Designing a minibinder for GG18850

The starting design is a 94-residue minibinder that lays its beta strands against loops of GG18850, a protein from Acalyptratae. Nothing is measured in a lab: every structure and every effect described here is a computed prediction.

Target sequence, possibly a single domain: MQTDVRLTNFGIMSGTQKEGCSFVYNSSERISGLFHSPNFPGYYLENVVCNYYFYGASDERVVLHFTYFDVEGIGTCDHQTASDYIEFSNFMSTDRKFSRYCGKLPDFEMRSDGRFFRVTLHSNDRFVAIGFRALYTFETIPMNNSIADLRDTASMQSFVSTASVSKIVNLGSLMICILCTYKPYQYYV

Starting design: EIPWADSVRLPGGLRAIRFAAPSPDDPDAQVKVILLLDADTGEVTPYRALVKDADGRYSPAPATLRRLKSDGGARYRVTVTAPDRPPVIVEIEV

This is the structural model for those sequences.
């Protein structure tokens, strides 16, 4: 148990069998904290797949509040535009339902459907950016809530498709955020 | 590392022009640049410019543009500067 505490204190990768960039956060260790892309506030790494796994108790869900987000990507936030991206999913498996984000975004919040949430930073060999910084919180889901409330929450989280980002075109060197959008996710079963 | 270039059409009549170019002082170092082209005005502005050193570390490398007049097309000289390195000069035609 003490060894597991060290693995979650700083989002450090666990063991050699989980090679690469992988971090685990358990609510039994901490209810809230910070996590960020590698090297933040420096530039993240090329050609990495970094996974951040959040595990709450059976009556908890994960709430992520991004306070900085700049992931190098354009358009569809996938390989079609040679973009890096952040992928969010309620599933460990990558062939299940997900949503993707890239570009420079204002602060936003993500909520899981249940006790588990996965955040994946996927970077290619083209460009990098500063990455992200976010606060995570495990919040208790009321046990006496109506079925409609649970259904509405899951439905809202499942269909949140874009951060609402207006086209921003500034003269000069400022970033242009033209519908800094993520790929509309497919519904997999 | 092999240089590359591409472009991506954006909404609002904008186009992202992206490329890498080797640094003259070290073949294992390169600059990476993203420019924004306004297709309506033909104006090009730098959006992001970085140097990747031989160790793979990134740092900012400001880019400046000078439109080269004459010719039938719009050509630009892109100068990318980083501390303690010779400038990287690339000409592009859009």
């Amino acid at each position: 148990m003490q060894t597991d505490v060290r693995l979650t204190n700083f989002g450090i990768m666990s063991g050699t069998q989980k090679e690469g960039c992988s971090f685990v956060y358990n609510s039994s260790e901490r209810i809230s904290g910070l996590f960020h892309s590698p090297n933040f506030p420096g530039y993240y790494l090329e050609n990495v797949v970094c996974n951040y796994y959040f595990y709450g108790a059976s009556d908890e869900r994960v709430v992520l509040h991004f306070t900085y987000f700049d992931v190098e990507g354009i358009g569809t936030c996938d390989h079609q535009t040679a973009s890096d991206y952040i992928e969010f999913s309620n599933f460990m498996s990558t062939d299940r339902k997900f949503s993707r984000y890239c570009g420079k975004l204002p602060d936003f919040e993500m909520r899981s459907d249940g006790r588990f949430f996965r955040v994946t930073l996927h970077s290619n060999d083209r460009f990098v950016a500063i990455g992200f910084r976010a606060l995570y919180t495990f919040e208790t889901i009321p046990m006496n809530n109506s079925i409609a409330d649970l259904r509405d929450t899951a439905s809202m989280q499942s269909f949140v498709s874009t951060a609402s980002v207006s086209k921003i075109v500034n003269l000069g060197s400022l970033m242009i955020c033209i519908l800094c959008t993520y790929k509309p996710y497919q519904y997999y079963v | 590392e092999i240089p590359w270039a591409d472009s991506v059409r954006l909404p609002g009549g904008l186009r992202a022009i992206r490329f890498a170019a080797p640094s003259p002082d070290d073949p294992d170092a390169q600059v990476k640049v993203i420019l924004l082209l306004d297709a309506d005005t033909g104006e090009v502005t730098p959006y992001r410019a970085l140097v990747k050193d031989a160790d793979g570390r990134y740092s900012p490398a400001p880019a400046t543009l000078r439109r080269l007049k004459s010719d039938g097309g719009a050509r630009y000289r892109v100068t990318v500067t980083a501390p303690d390195r010779p400038p990287v000069i690339v000409e592009i035609e859009v």

Binder W4, R18, K32 and I34 gather around target F127, while binder L50, Y58 and P60 rest on target Y43. Salt bridges join binder K32 and K52 to target E46, binder R48 to target D70, and binder D6 to target R126. Binder L10 lies against target I74 and I178. All replacements below are made in the binder.

Design 1. What is the expected binding outcome of L10->Q, Y47->F and R48->K, relative to the starting design? Prediction: likely impaired. In the starting design, L10 covers target I74 and I178, Y47 grazes target L174 and I176, and R48 pairs with target D70. The variant cannot be placed with confidence, so its contacts are unknown. Polar glutamine may suit a hydrophobic patch poorly, and lysine may reach D70 less well. The starting design stays.

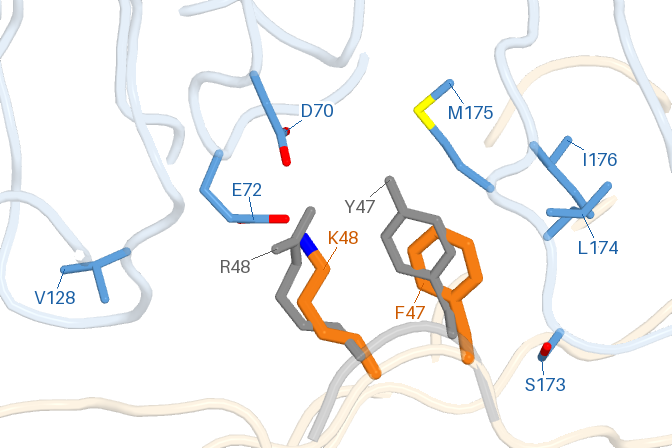
R48->K and Y47->F overlaid on the earlier pose near target D70, E72 and I176, with old side chains gray, new ones orange and target residues blue. Only one of the repeated predictions is pictured each time, with dashes for its possible hydrogen bonds; the discussion ignores those that don't recur across predictions.

Design 2. With P3->L, I34->K and G73->P, is the binder better, worse or equivalent? Prediction: a far better binder. On strand 3, I34 only leans on target F127; K34 keeps that contact and adds a salt bridge to target E72. The pose shifts, bringing binder R18 to E72 as well. Lysine plausibly suits an aromatic ring beside an acid, having a hydrocarbon stem and a charged tip. Binder positions 3 and 73 make no lasting contact, though they may share the credit. All three replacements carry forward.

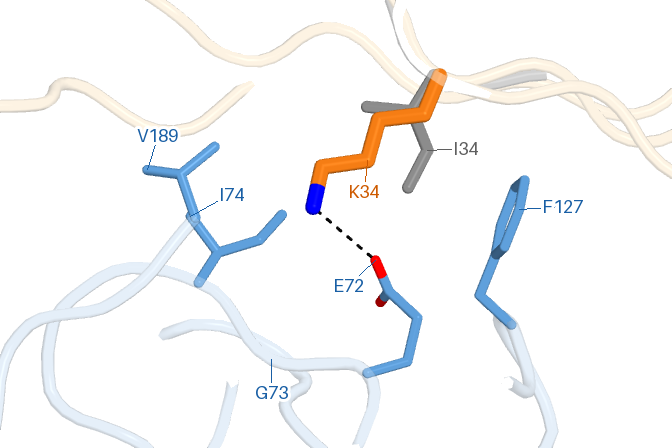
I34->K near target E72 and F127, with the old binder overlaid on the new pose.

Design 3. True or false: D6->I, R9->V and L10->W would boost affinity over the best design so far? Prediction: false; affinity drops steeply. Beforehand, on strand 1, D6 brushes target A82, R9 has no regular partner and L10 sits on target I74. No reliable pose emerges afterward. Tryptophan may be too bulky, or losing two charges may disturb the strand. None is kept.

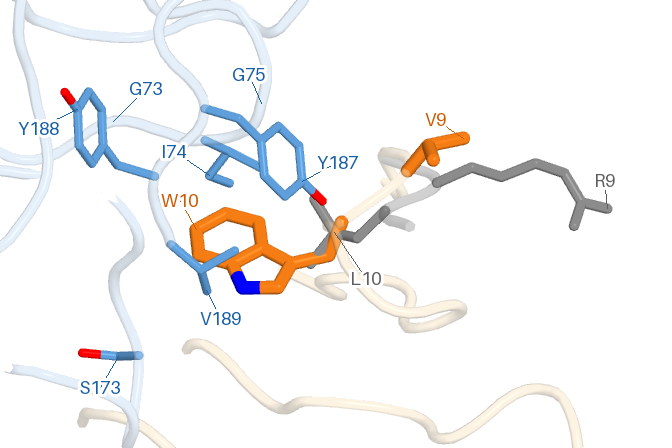
L10->W and R9->V overlaid on the earlier pose near target I74 and Y188.

Design 4. How are L10->P and G56->A expected to compare with the best design so far? Prediction: likely comparable. Proline keeps leucine's contact with target I74 and adds target G75, so a compact nonpolar ring seems adequate here. Position 56 stays clear of the target. In the shifted pose, binder R18 loses target I74 and T81 with little net effect. Neither replacement is kept.

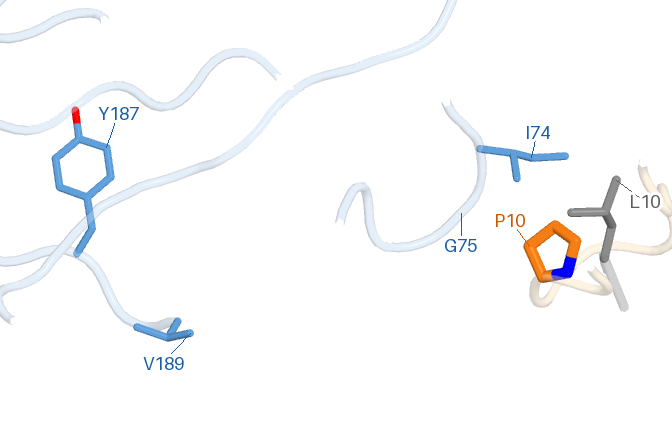
L10->P beside target I74 and G75.

Design 5. Do K34->L, P46->R and P62->T make a better, worse or equivalent binder? Prediction: equivalent. L34 gives up the salt bridge to target E72, but still covers target F127 and also reaches target V189. Binder R46 newly grazes V189, and position 62 makes no steady contact. Nonpolar packing may make up for the lost charge pair, which is evidently dispensable in this combination. The best design so far is unchanged.

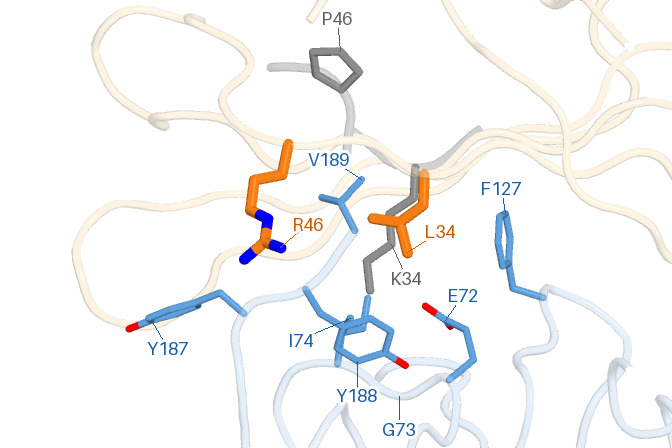
K34->L and P46->R near target E72, F127 and V189.

Design 6. True or false: D6->L, R9->M and R18->W would strengthen binding? Prediction: false; affinity goes down. From strand 2, R18 pairs with target E72, rests on target I74 and hydrogen-bonds to the backbone of target T81 and A82. W18 merely lies against target A82 and F127. Contacts at positions 6 and 9 hardly change, so the lost polar network is the likeliest cause. These replacements are dropped.

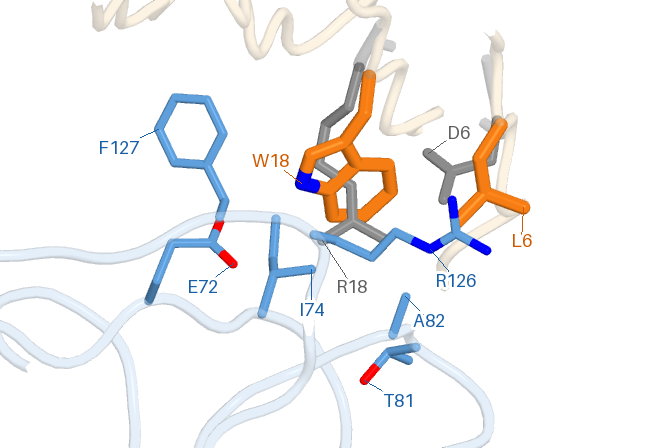
R18->W and D6->L near target E72, T81, A82 and F127.

Design 7. What is expected of D6->S and L50->M, relative to the best design so far? Prediction: binding is likely impaired. On strand 4, L50 nestles among target Y43, F127 and V128, whereas M50 meets only the first two. S6 loses aspartate's faint touch on target A82. Flexible methionine may fit less snugly than branched leucine, but either replacement could be responsible. Neither is kept.

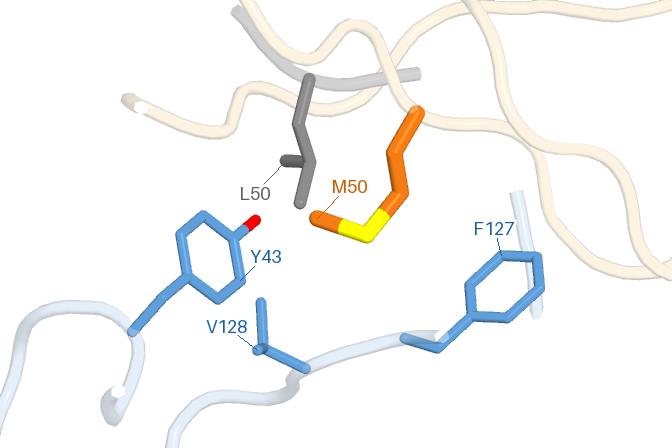
L50->M among target Y43, F127 and V128.

Design 8. Better, worse or equivalent: where do P11->V and R18->V leave the binder? Prediction: a worse binder. V11 finds target Y188, where proline has no steady partner. V18, however, only skims target F127, giving up arginine's bonds to target E72, T81 and A82. Short, uncharged valine cannot make those links, which probably outweighs the added packing. Both are dropped.

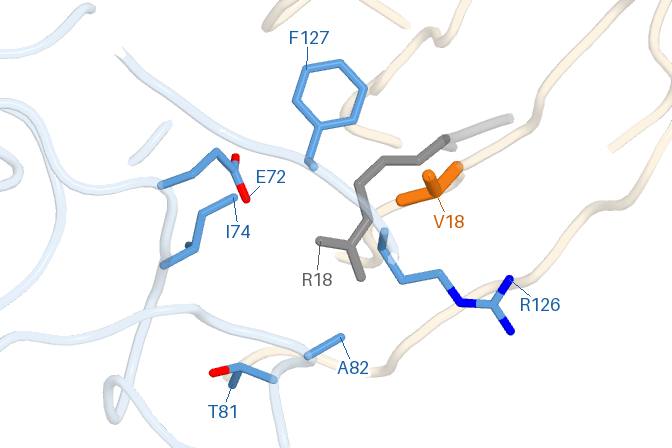
R18->V near target E72, T81, A82 and F127.

Design 9. True or false: I17->V, L37->V and Y58->F would raise affinity? Prediction: true, affinity goes up. On strand 5, Y58 lies on target Y43 and V128 and hydrogen-bonds to target E46. F58 loses that bond but packs against all three, suggesting that the ring matters more than the hydroxyl. The pose shifts, and binder R18 trades target I74 and T81 for target R126. Positions 17 and 37 make no steady contact but could act through the fold. All three carry forward.

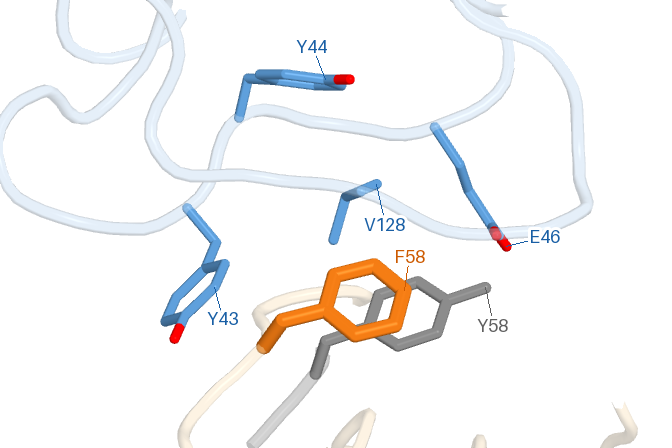
Y58->F beside target Y43, E46 and V128.

Design 10. What binding outcome is expected from R67->L and G72->D, against the best design so far? Prediction: likely impaired. Neither position, on strand 6 and in a binder loop respectively, holds a contact with the target before or after. The pose shifts, but the contacts do not explain the loss. Neither replacement is kept.

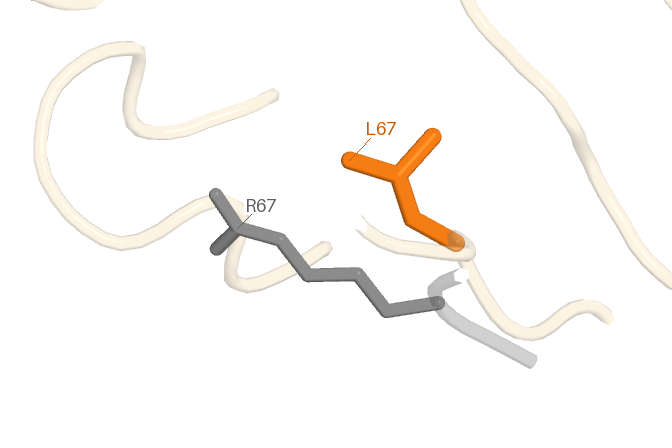
R67->L, with the old binder overlaid on the new pose and no target residue close enough to draw.

Design 11. Is the binder better, worse or equivalent with A54->V and D55->A? Prediction: equivalent. Both sit in a binder loop, where position 54 stays out of contact. D55 brushes target M1 and R6, while A55 brushes target Q2, T3 and D4. Such glancing contacts probably contribute little. The best design so far stays.

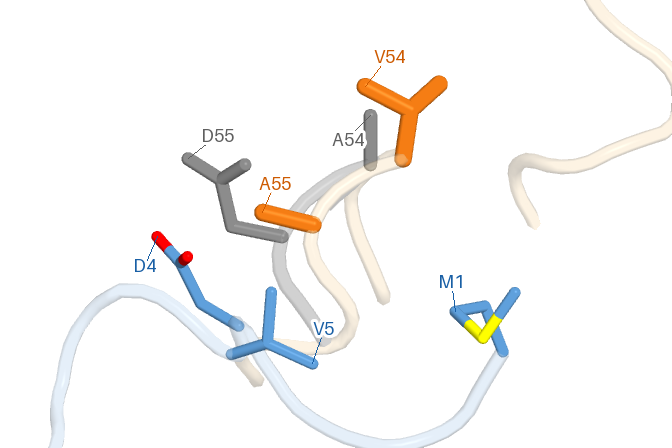
D55->A and A54->V near target M1, D4 and V5.

Design 12. True or false: L10->Y and I89->T would boost affinity? Prediction: true, affinity rises. Y10 rests on target I74 as leucine does, and in the shifted pose binder P11 joins it. A flat ring and the neighboring proline may cover this hydrophobic side chain more fully. Position 89, on strand 8, has no lasting target contact, though an indirect effect is possible. Both replacements carry forward.

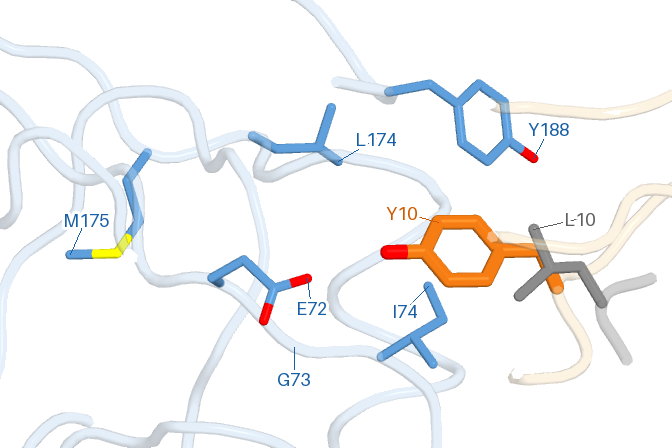
L10->Y near target E72, G73 and I74.

Design 13. How are Y10->N, R18->N and L50->E expected to fare against the best design so far? Prediction: binding is likely much impaired. N10 still meets target I74, but binder P11 slips off it. N18 touches target F127 in place of arginine's links to target E72, A82 and R126. E50 stays on target Y43 and F127 and gains a hydrogen bond to the backbone of target V128. Burying an acid among aromatic rings is probably costly, as is losing R18. None is kept.

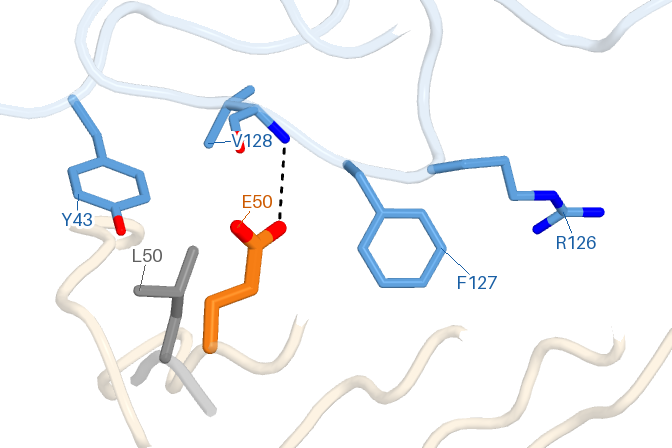
L50->E among target Y43, F127 and V128.

Design 14. Do Y47->F, L50->M and F58->Y give a better, worse or equivalent binder? Prediction: a worse binder. Y58 regains the hydrogen bond to target E46 at the expense of packing against it. M50 adds target V128 to leucine's contacts with target Y43 and F127, and position 47 makes no steady contact. Methionine has now accompanied a predicted loss both with and without touching V128, so that contact is a poor explanation. All three are dropped.

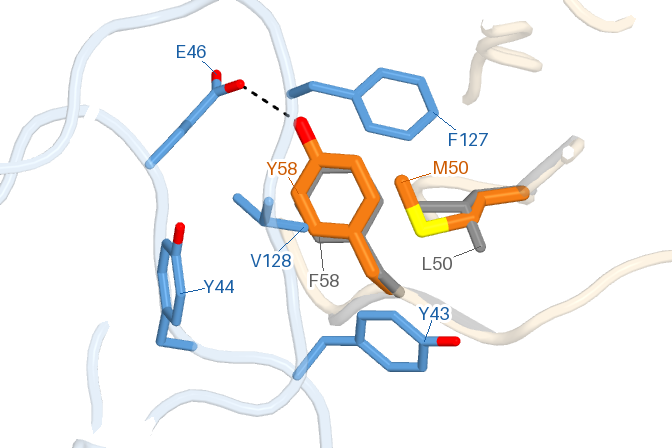
F58->Y and L50->M near target Y43, E46, F127 and V128.

Design 15. True or false: R18->V, L36->M and F58->Y would tighten binding? Prediction: false; affinity falls sharply. V18 lies on target F127 and loses target E72, A82 and R126. M36 loses leucine's light touch on target V189, and Y58 again swaps packing on target E46 for a hydrogen bond. As the pose shifts, binder R57 also lets go of target N39. Losing R18 is the chief suspect, though it is not tested alone. None is kept.

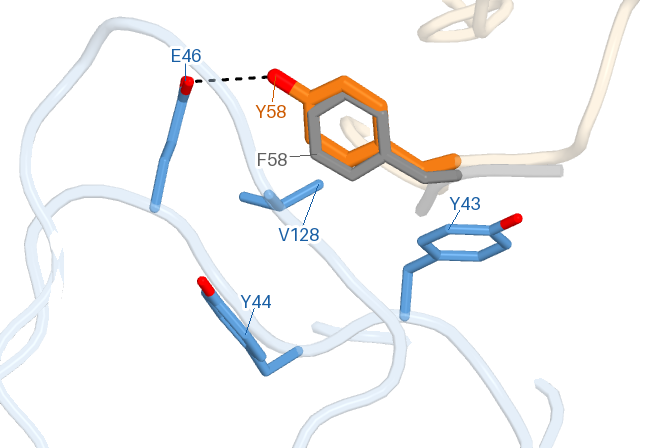
F58->Y beside target Y43, E46 and V128.

Design 16. What is the expected effect of R18->L, R48->E and F58->W on the best design so far? Prediction: binding is likely severely impaired. L18 trades arginine's polar links for contact with target F127. E48 hydrogen-bonds to target Y43 but forfeits the salt bridge to target D70. W58 hydrogen-bonds to target E46 yet leaves Y43, and binder K52 parts from E46. Removing two positive charges and adding a negative one probably suits this acidic surface badly. All three are dropped.

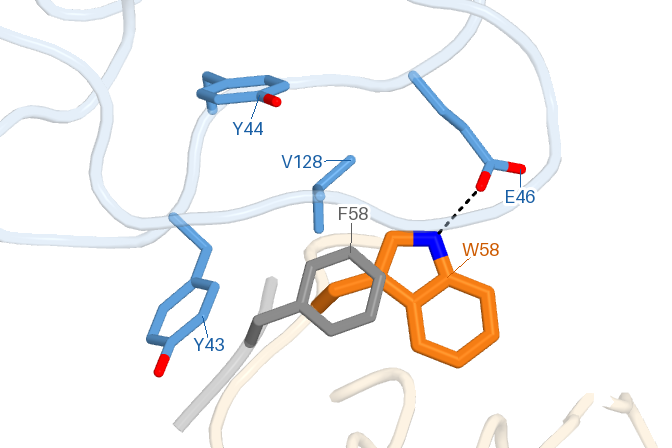
F58->W near target Y43, E46 and V128.

Design 17. With R9->Y and K34->N, is the binder better, worse or equivalent? Prediction: a far worse binder. Position 9 only grazes target I74 either way. N34 stays on target F127 but loses the salt bridge to target E72. Since leucine is tolerated here in design 5, the missing charge is unlikely to be the whole reason. Asparagine may fall short by offering neither a charge nor much nonpolar surface, and R9->Y may also contribute. Neither is kept.

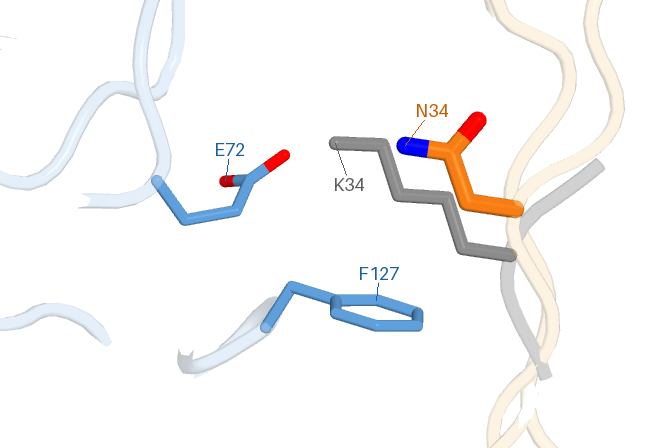
K34->N beside target E72 and F127.

The best design overall is design 12, which has a confidently modelled interface and is predicted to bind far better than the start. It carries P3->L, L10->Y, I17->V, I34->K, L37->V, Y58->F, G73->P and I89->T.

Final sequence: EILWADSVRYPGGLRAVRFAAPSPDDPDAQVKVKLLVDADTGEVTPYRALVKDADGRFSPAPATLRRLKSDGPARYRVTVTAPDRPPVTVEIEV

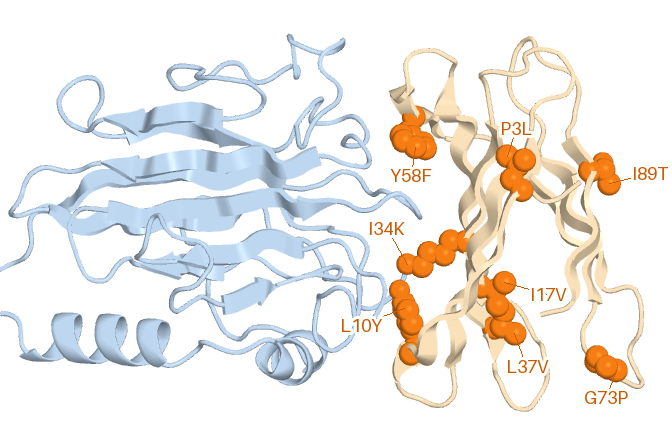
The final complex, with the target pale blue, the binder pale orange and side chains that differ from the start shown as orange spheres.

What does this target want from a binder? The predictions favor long, positive side chains facing its acidic loops: binder R18 and K34 at target E72, binder R48 at target D70, and binder K32 and K52 at target E46. The case is strongest for R18, since every design replacing it fares worse, while position 34 tolerates leucine in one combination. They also favor nonpolar packing: binder L50 on target Y43 and F127, binder F58 on target Y43, E46 and V128, and binder Y10 and P11 on target I74.

The predictions argue against an uncharged residue at binder position 18, an acid at 48 or 50, methionine at 50, asparagine at 34, and glutamine, asparagine or tryptophan at 10. At 58, designs with phenylalanine outdo those with tyrosine or tryptophan, despite their hydrogen bond to target E46. Because every design combines replacements, each of these preferences remains an inference.